A nanobody at this site has to fit a largely nonpolar run of strand and loop residues while satisfying the polar side chains and backbone groups around them. The target was a CHRD domain-containing protein from Betaproteobacteria.

Target sequence: MKTTAVLSAALLALAGCATVQDKMPDWMPGSGAIKVSLTGAEEVPPVNTQASGSGSFRVGSDGTISGSVTTKGVQGTMAHIHQGAKGANGPVIVPLAQSGDTYSVPAGRKLTEAQMQALKAGNLYVNVHSDRYKGGEVRAQLTP

Starting nanobody: EVQLVESGGGLVQAGGSLRLSCVASGITISDDILAWYRQPPGNERDWVATIYGDFTEYADSVKGRFTVSRDNAKNTLYLQMNSLEPEDTATYYCWDNGRDIWGQGTLVTVSS

The predicted pose of the binder on its target:
Amino acid sequence: MKTTAVLSAALLALAGCATVQDKMPDWMPGSGAIKVSLTGAEEVPPVNTQASGSGSFRVGSDGTISGSVTTKGVQGTMAHIHQGAKGANGPVIVPLAQSGDTYSVPAGRKLTEAQMQALKAGNLYVNVHSDRYKGGEVRAQLTP
Amino acid sequence: EVQLVESGGGLVQAGGSLRLSCVASGITISDDILAWYRQPPGNERDWVATIYGDFTEYADSVKGRFTVSRDNAKNTLYLQMNSLEPEDTATYYCWDNGRDIWGQGTLVTVSS
């Protein structure tokens, strides 16, 4: 029998009144979550759009990556994590699975050691592509 | 043993064309994220192109001149390079993202 992964207790402070387990929510400081705010201005070249996105990712010490972004105002066709410095484009390294306006890391994805170093250097980004902007409409660097 | 082996490099005059091949063995590449990189003499390895399913993407310096493609029956990744410039001189490598394996490279020299 495979044991369920340890659930680190996070305090869901916003719930206040509920018996919340000790699990730390992704938005809370000290959780290890990487928060992102996706905008057209971060695209290369910059995209003039009112669309936006937000989300978070978590990367374990073994490279296991999880998380998602949700967009507003994008008719998204696909989303990815790419390796590239701010202001540069680079290759897809993690395709995201789409459900409506939410794009999630598929279960079991791992970053390589080189990609982990790129993450620590601020050289990974997430973006969401659309038919109008096939190279991406909204983007954010992953800043741990 | 898993391997990626590049071929098709050589000496070509500016304005010319080459097609590089990367043959995979020991794995099936059809569902992988695959990329071409190049390392100009004395410089770091630079991304050139990526293919994943039907999605392709190119570095700005090669967009419109290079085309990445895949033949799943031959388990082979291709890079068609047109309108070559001296700045395209480099050792070209293929890379499989999911397995983090690289080929040994093929040298392309573009003479002016």

All structures and mutational effects were computed by a predictive model rather than measured. Numbering is sequential along each chain, not by an antibody scheme. Each step mutated the best binder so far, the incumbent, and mutations were carried forward only where stated.

## Step 1: Thr50His

Predicted binding for Thr50His showed a loss relative to the incumbent. In CDR2, Thr50 rested against target Pro91, and histidine reached target Val92 as well. The added contact did not pay, perhaps because the larger ring fitted this spot poorly.

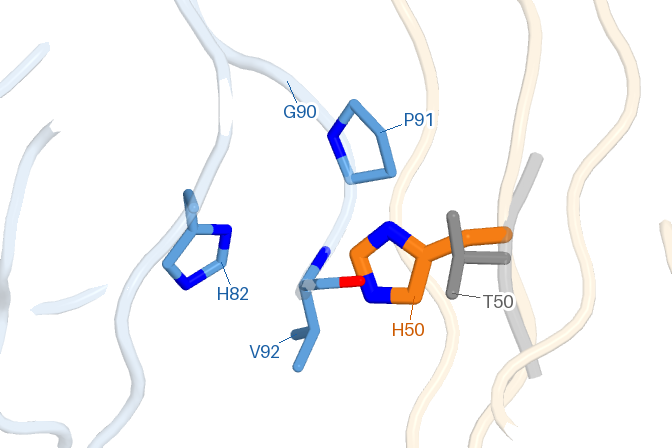
Thr50His is shown with the old side chain gray, the new one orange, and target His82, Gly90, Pro91 and Val92 blue. Throughout, dashed lines are the polar contacts of just the one model drawn; some don't hold up in repeat predictions, and the text doesn't count them.

## Step 2: Phe55Val/Asp100Asn

With Phe55Val/Asp100Asn, modelled engagement with the target faded sharply. Phe55 in CDR2 had covered target Met78, His80, Val92 and His129, whereas valine reached only Met78. In CDR3, Asn100 merely grazed target Thr112, where aspartate had packed. Binder Asn97 also lost its hydrogen bonds, suggesting a disturbance beyond the mutated positions.

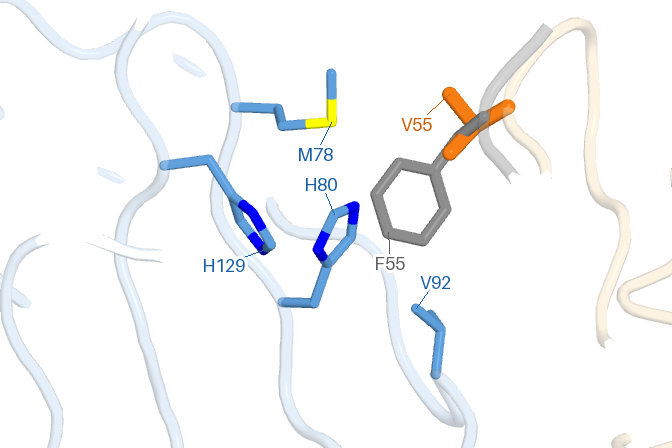
Phe55Val is shown with target Met78, His80, Val92 and His129.

## Step 3: Phe55Ile/Asp100Ala

The Phe55Ile/Asp100Ala change was about neutral for predicted binding, and the incumbent stayed. Like valine, Ile55 kept only target Met78, and Ala100 hardly met target Thr112. This time, however, binder Asn97 kept its hydrogen bonds and binder Trp95 settled against Thr112, which may explain the milder result.

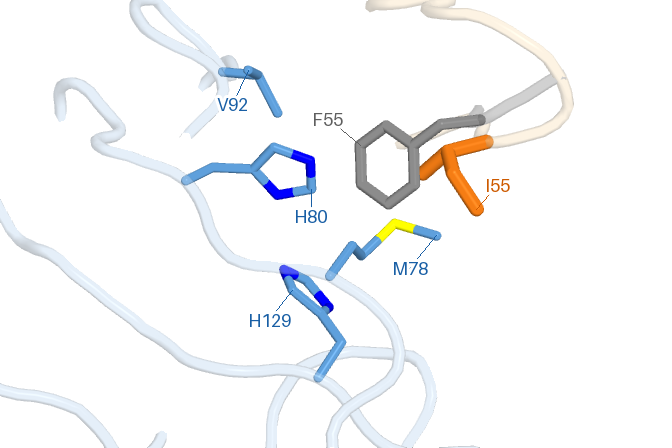
Phe55Ile is shown with target Met78, His80, Val92 and His129.

## Step 4: Tyr52Arg

With Tyr52Arg introduced, predicted affinity fell steeply. Tyr52 in CDR2 had lain against target Pro95, a common pairing of aromatic and proline rings. The variant could not be placed reliably, but a flexible, charged side chain was plausibly a poor substitute on that nonpolar surface.

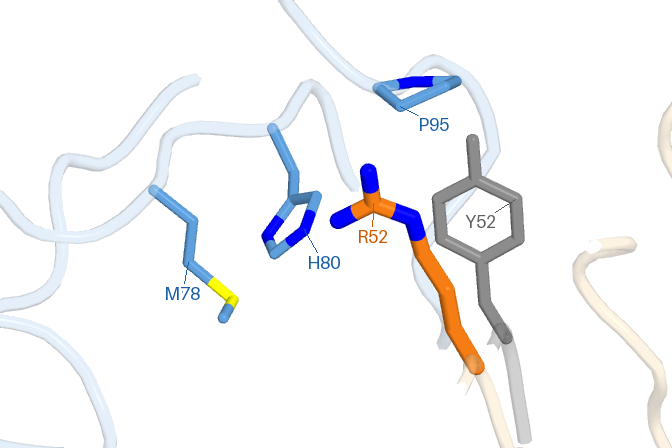
Tyr52Arg is shown with target Met78, His80 and Pro95.

## Step 5: Asn97Asp

The model suggested that Asn97Asp severely hindered recognition of the target. Asn97 in CDR3 had packed against target Ile93 and hydrogen-bonded to its backbone and to target Gln115. No dependable binding mode emerged for aspartate. Its shape is nearly the same, so the likely cause was the added charge or the loss of the amide donor.

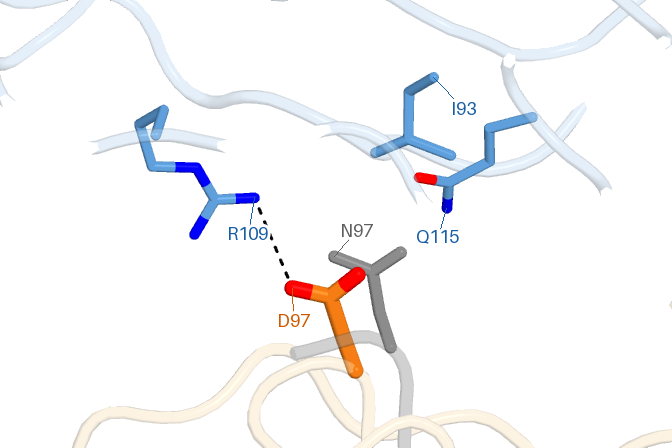
Asn97Asp is shown with target Ile93, Arg109 and Gln115.

## Step 6: Ile33Val/Glu57Ser

Carrying Ile33Val/Glu57Ser, the binder formed a weaker predicted interaction than the incumbent. Ile33 in CDR1 had spanned target Val92, Ile93 and Pro95, and the shorter valine lost Ile93. In CDR2, Ser57 gave up glutamate's glancing contacts, while Thr50 shifted from target Pro91 to Val92. Either mutation could have been responsible.

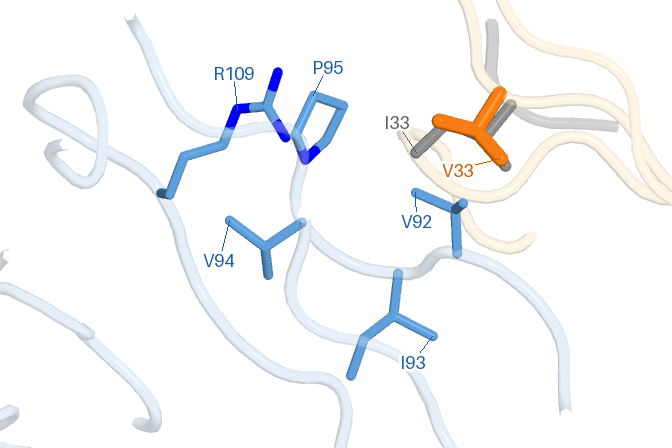
Ile33Val is shown with target Val92, Ile93, Val94, Pro95 and Arg109.

## Step 7: Asn97Glu

For Asn97Glu, computed binding showed a large loss against the incumbent, and the complex was too uncertain to interpret. Glutamate reaches farther than aspartate but is likewise charged and lacks a donor, supporting the idea that target Ile93 and Gln115 favored a neutral amide.

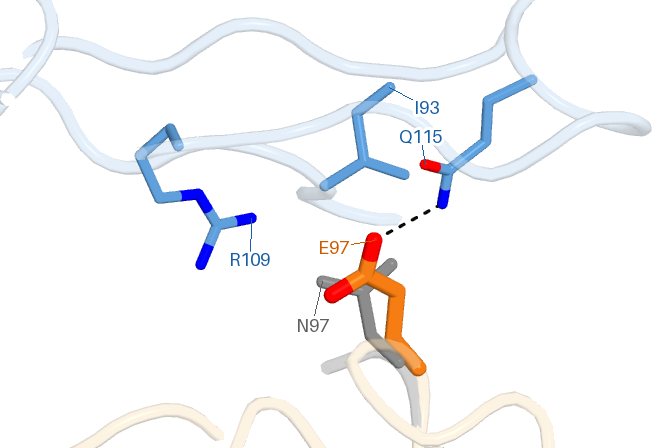
Asn97Glu is shown with target Ile93, Arg109 and Gln115.

## Step 8: Thr50His/Trp95Arg

The Thr50His/Trp95Arg variant's predicted engagement faded badly, leaving no trustworthy pose. Trp95 in CDR3 had only brushed target Ile93 and Gln115. Since Thr50His alone cost less, arginine probably added to the damage, perhaps by replacing a broad ring with a charge.

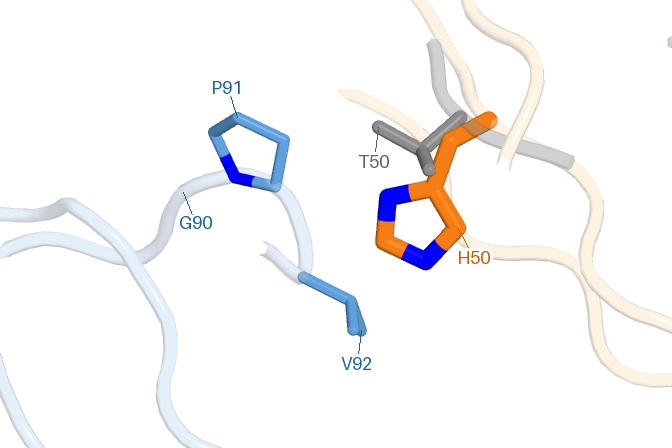
Thr50His is shown with target Gly90, Pro91 and Val92.

## Step 9: Thr50Trp/Phe55Leu

The Thr50Trp/Phe55Leu change greatly hurt predicted binding. Tryptophan may have crowded target Pro91, while leucine removed the aromatic face beside target Met78 and His80. Without a reliable structure or either mutation tested alone, the blame could not be divided.

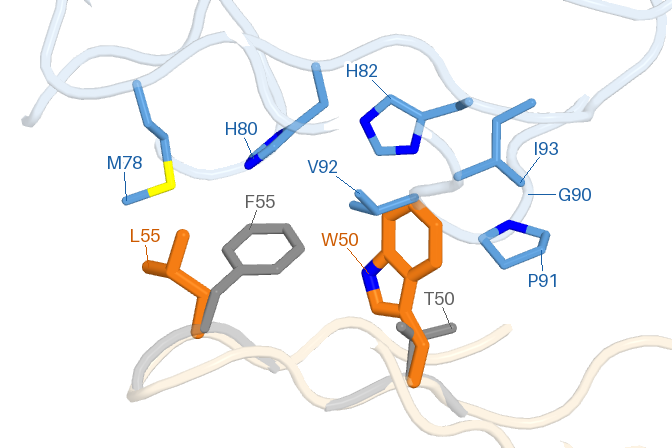
Thr50Trp/Phe55Leu is overlaid on the incumbent's pose near target Met78, His80, Pro91 and Val92.

## Step 10: Ile33Glu/Asn97Asp

With Ile33Glu/Asn97Asp introduced, expected affinity fell far below the incumbent's, and the binder's placement was uncertain. Glu33 brought a charge to a position that had faced nonpolar target Val92, Ile93 and Pro95. However, Asn97Asp alone had already caused a large loss, so glutamate's own cost remained unknown.

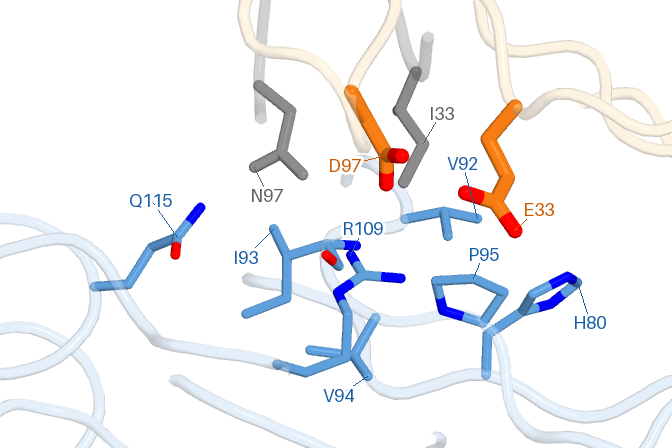
Ile33Glu/Asn97Asp is shown with target residues including Val92, Ile93, Pro95 and Gln115.

## Step 11: Thr50Phe/Asn97Phe

The model suggested that Thr50Phe/Asn97Phe strongly hindered recognition, and it found no convincing arrangement. Both compact polar side chains became bulky rings, and Phe97 could not reproduce asparagine's side-chain hydrogen bonds to target Ile93 and Gln115. Crowding and lost polarity were both plausible causes.

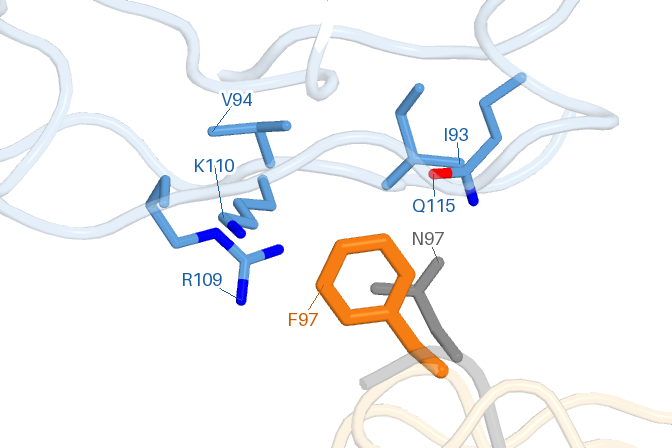
Asn97Phe is overlaid on the incumbent's pose near target Ile93, Arg109 and Gln115.

## Step 12: Phe55Glu/Gly98Ser

Carrying Phe55Glu/Gly98Ser, the binder was predicted to interact more weakly than the incumbent. Glu55 kept target Met78 and hydrogen-bonded to His80, but lost Val92 and His129. Position 98 in CDR3 made no consistent contact before or after. The new bond may not have repaid the lost nonpolar packing, although serine's effect was not isolated.

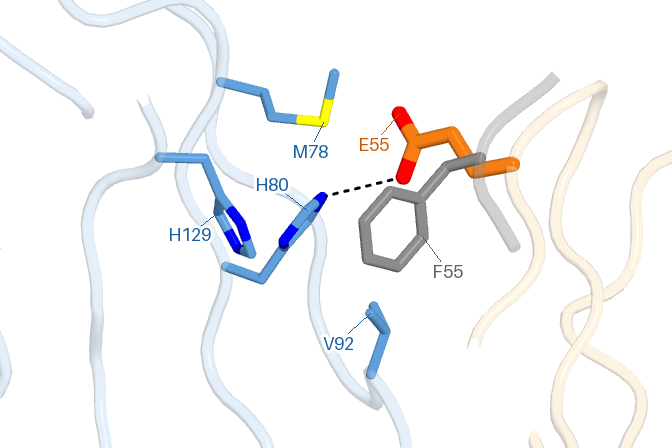
Phe55Glu is shown with target Met78, His80, Val92 and His129.

## Step 13: Tyr52Asn

Predicted binding for Tyr52Asn showed a loss relative to the incumbent. Asparagine only skimmed target His80 and Pro95, and binder framework residue Trp47 lost target Asn89. The small amide apparently could not replace the tyrosine ring on Pro95.

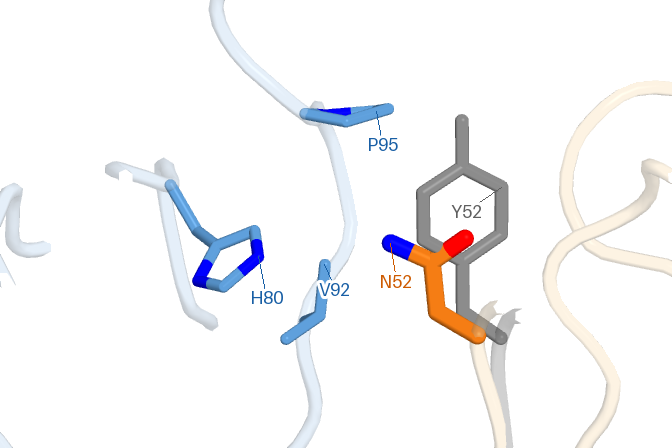
Tyr52Asn is shown with target His80, Val92 and Pro95.

## Step 14: Glu57Phe/Asn97Glu

The Glu57Phe/Asn97Glu variant's modelled engagement faded drastically. Glu57 had lightly touched target His82, Gly90, Val92 and Gly135, but no credible pose showed what phenylalanine did there. It evidently failed to rescue Asn97Glu, which was very costly by itself.

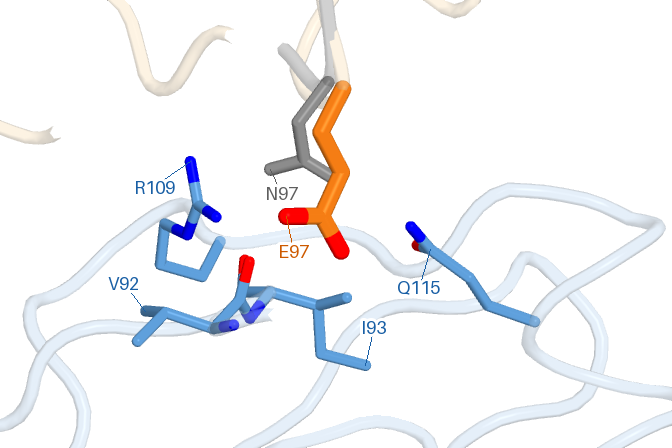
Asn97Glu is overlaid on the incumbent's pose near target Val92, Ile93, Arg109 and Gln115.

## Step 15: Tyr52Leu/Asp100Thr

The Tyr52Leu/Asp100Thr change greatly helped predicted binding, and the variant became the incumbent. Leu52 only grazed target His80, Val92 and Pro95, Thr100 packed against target Thr112 as aspartate had, and binder Trp47 lost target Asn89. These contacts did not explain the gain, though trading a charge for threonine's methyl and hydroxyl may have contributed.

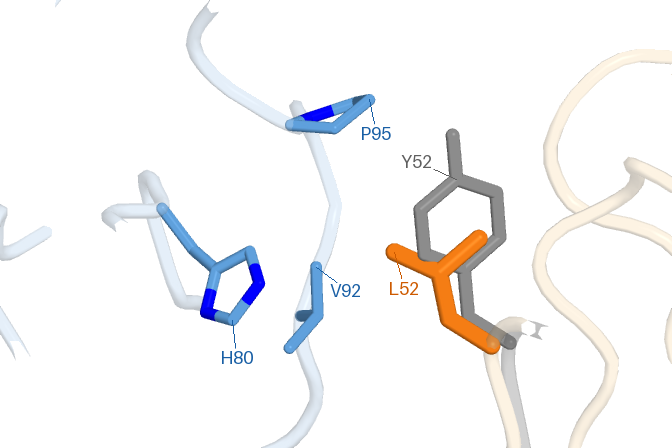
Tyr52Leu is shown with target His80, Val92 and Pro95.

## Step 16: Asp32Asn/Gly98Ser

With Asp32Asn/Gly98Ser introduced, predicted affinity rose, and both mutations were kept. Position 32 in CDR1 made no lasting contact either way, and Ser98 just brushed target Thr112. Elsewhere, binder Tyr37, Trp47 and Leu52 gained packing on target Pro91, Asn89 and Pro95, respectively. Binder Phe55 lost target His129, and binder Glu57 lost a hydrogen bond to target His82. The benefit may have been indirect, through loop shape or reduced negative charge.

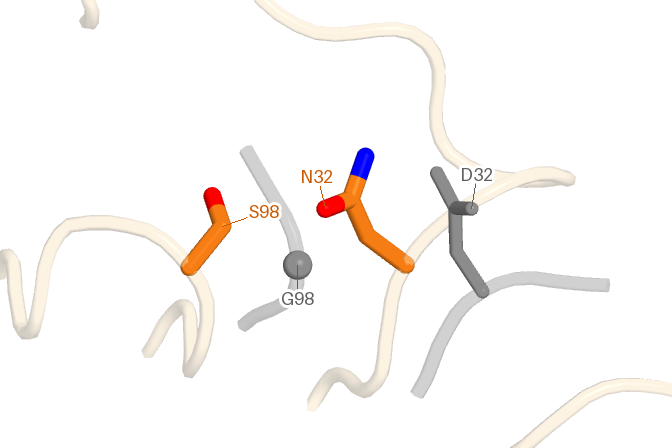
Asp32Asn/Gly98Ser is shown with no target residue near enough to draw.

## Step 17: Thr100Glu

The model suggested that Thr100Glu hindered recognition. In the incumbent, Thr100 hydrogen-bonded to target Thr112 and packed against it and the helix residues Ala114 and Gln115. Glutamate retained the Thr112 interactions but lost the helix, suggesting that a compact, neutral residue fitted better. Binder Ile33 also lost target Pro95, and binder Tyr37 and Trp95 lost target Pro91, although binder Phe55 regained target His129.

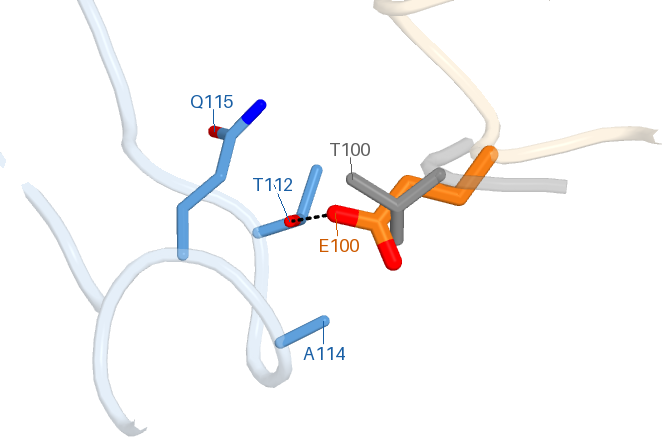
Thr100Glu is shown with target Thr112, Ala114 and Gln115.

## Step 18: Leu52Tyr

Carrying Leu52Tyr, the binder formed a stronger predicted interaction than the incumbent, and the reversion was kept. Both residues packed against target Pro95, so the difference may lie in how well an aromatic face covers proline. This also pointed to Asp100Thr as the likely source of the gain in step 15.

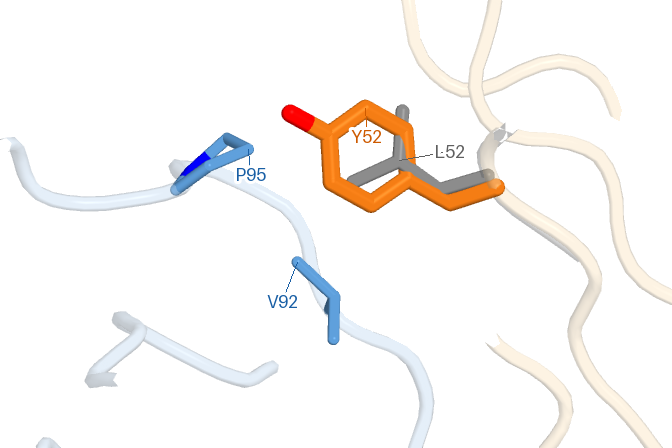
Leu52Tyr is shown with target Val92 and Pro95.

## The resulting design

The best design came from step 18. It differed from the start by Asp32Asn/Gly98Ser/Asp100Thr and was predicted to bind far better, with a confidently modelled interface.

Final nanobody: EVQLVESGGGLVQAGGSLRLSCVASGITISDNILAWYRQPPGNERDWVATIYGDFTEYADSVKGRFTVSRDNAKNTLYLQMNSLEPEDTATYYCWDNSRTIWGQGTLVTVSS

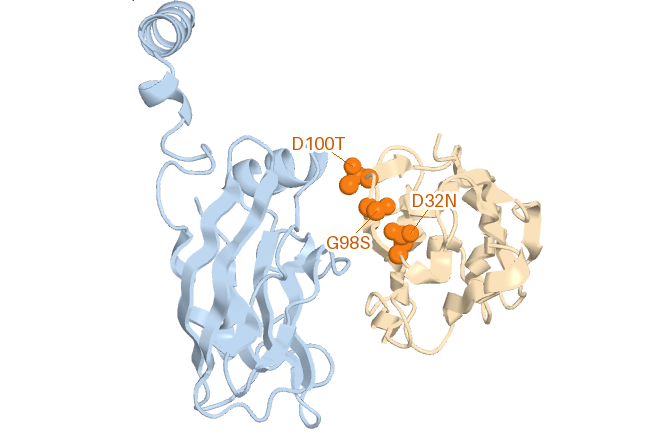
The final complex is shown with the target pale blue, the binder pale orange and side chains that differ from the start as orange spheres.

The predictions favored a binder that covered the target from Asn89 to Pro95, using Ile33, framework Tyr37 and Trp47, Trp95, a compact Thr50 and an aromatic Tyr52. Binder Phe55 extended the packing to target Met78 and His80, although isoleucine was tolerated there alongside Ala100. In CDR3, they favored neutral hydrogen-bonding residues: Asn97 for target Gln115 and the Ile93 backbone, and Thr100 for target Thr112 and the adjoining helix. Binder Asn32 and Ser98 were supported only as a pair.

On the binder, the predictions most clearly disfavored acidic residues at 97, glutamate at 100, arginine or asparagine at 52, and histidine at 50. Larger rings at 50 and replacements for Ile33 also fared poorly, but were tested only alongside other mutations.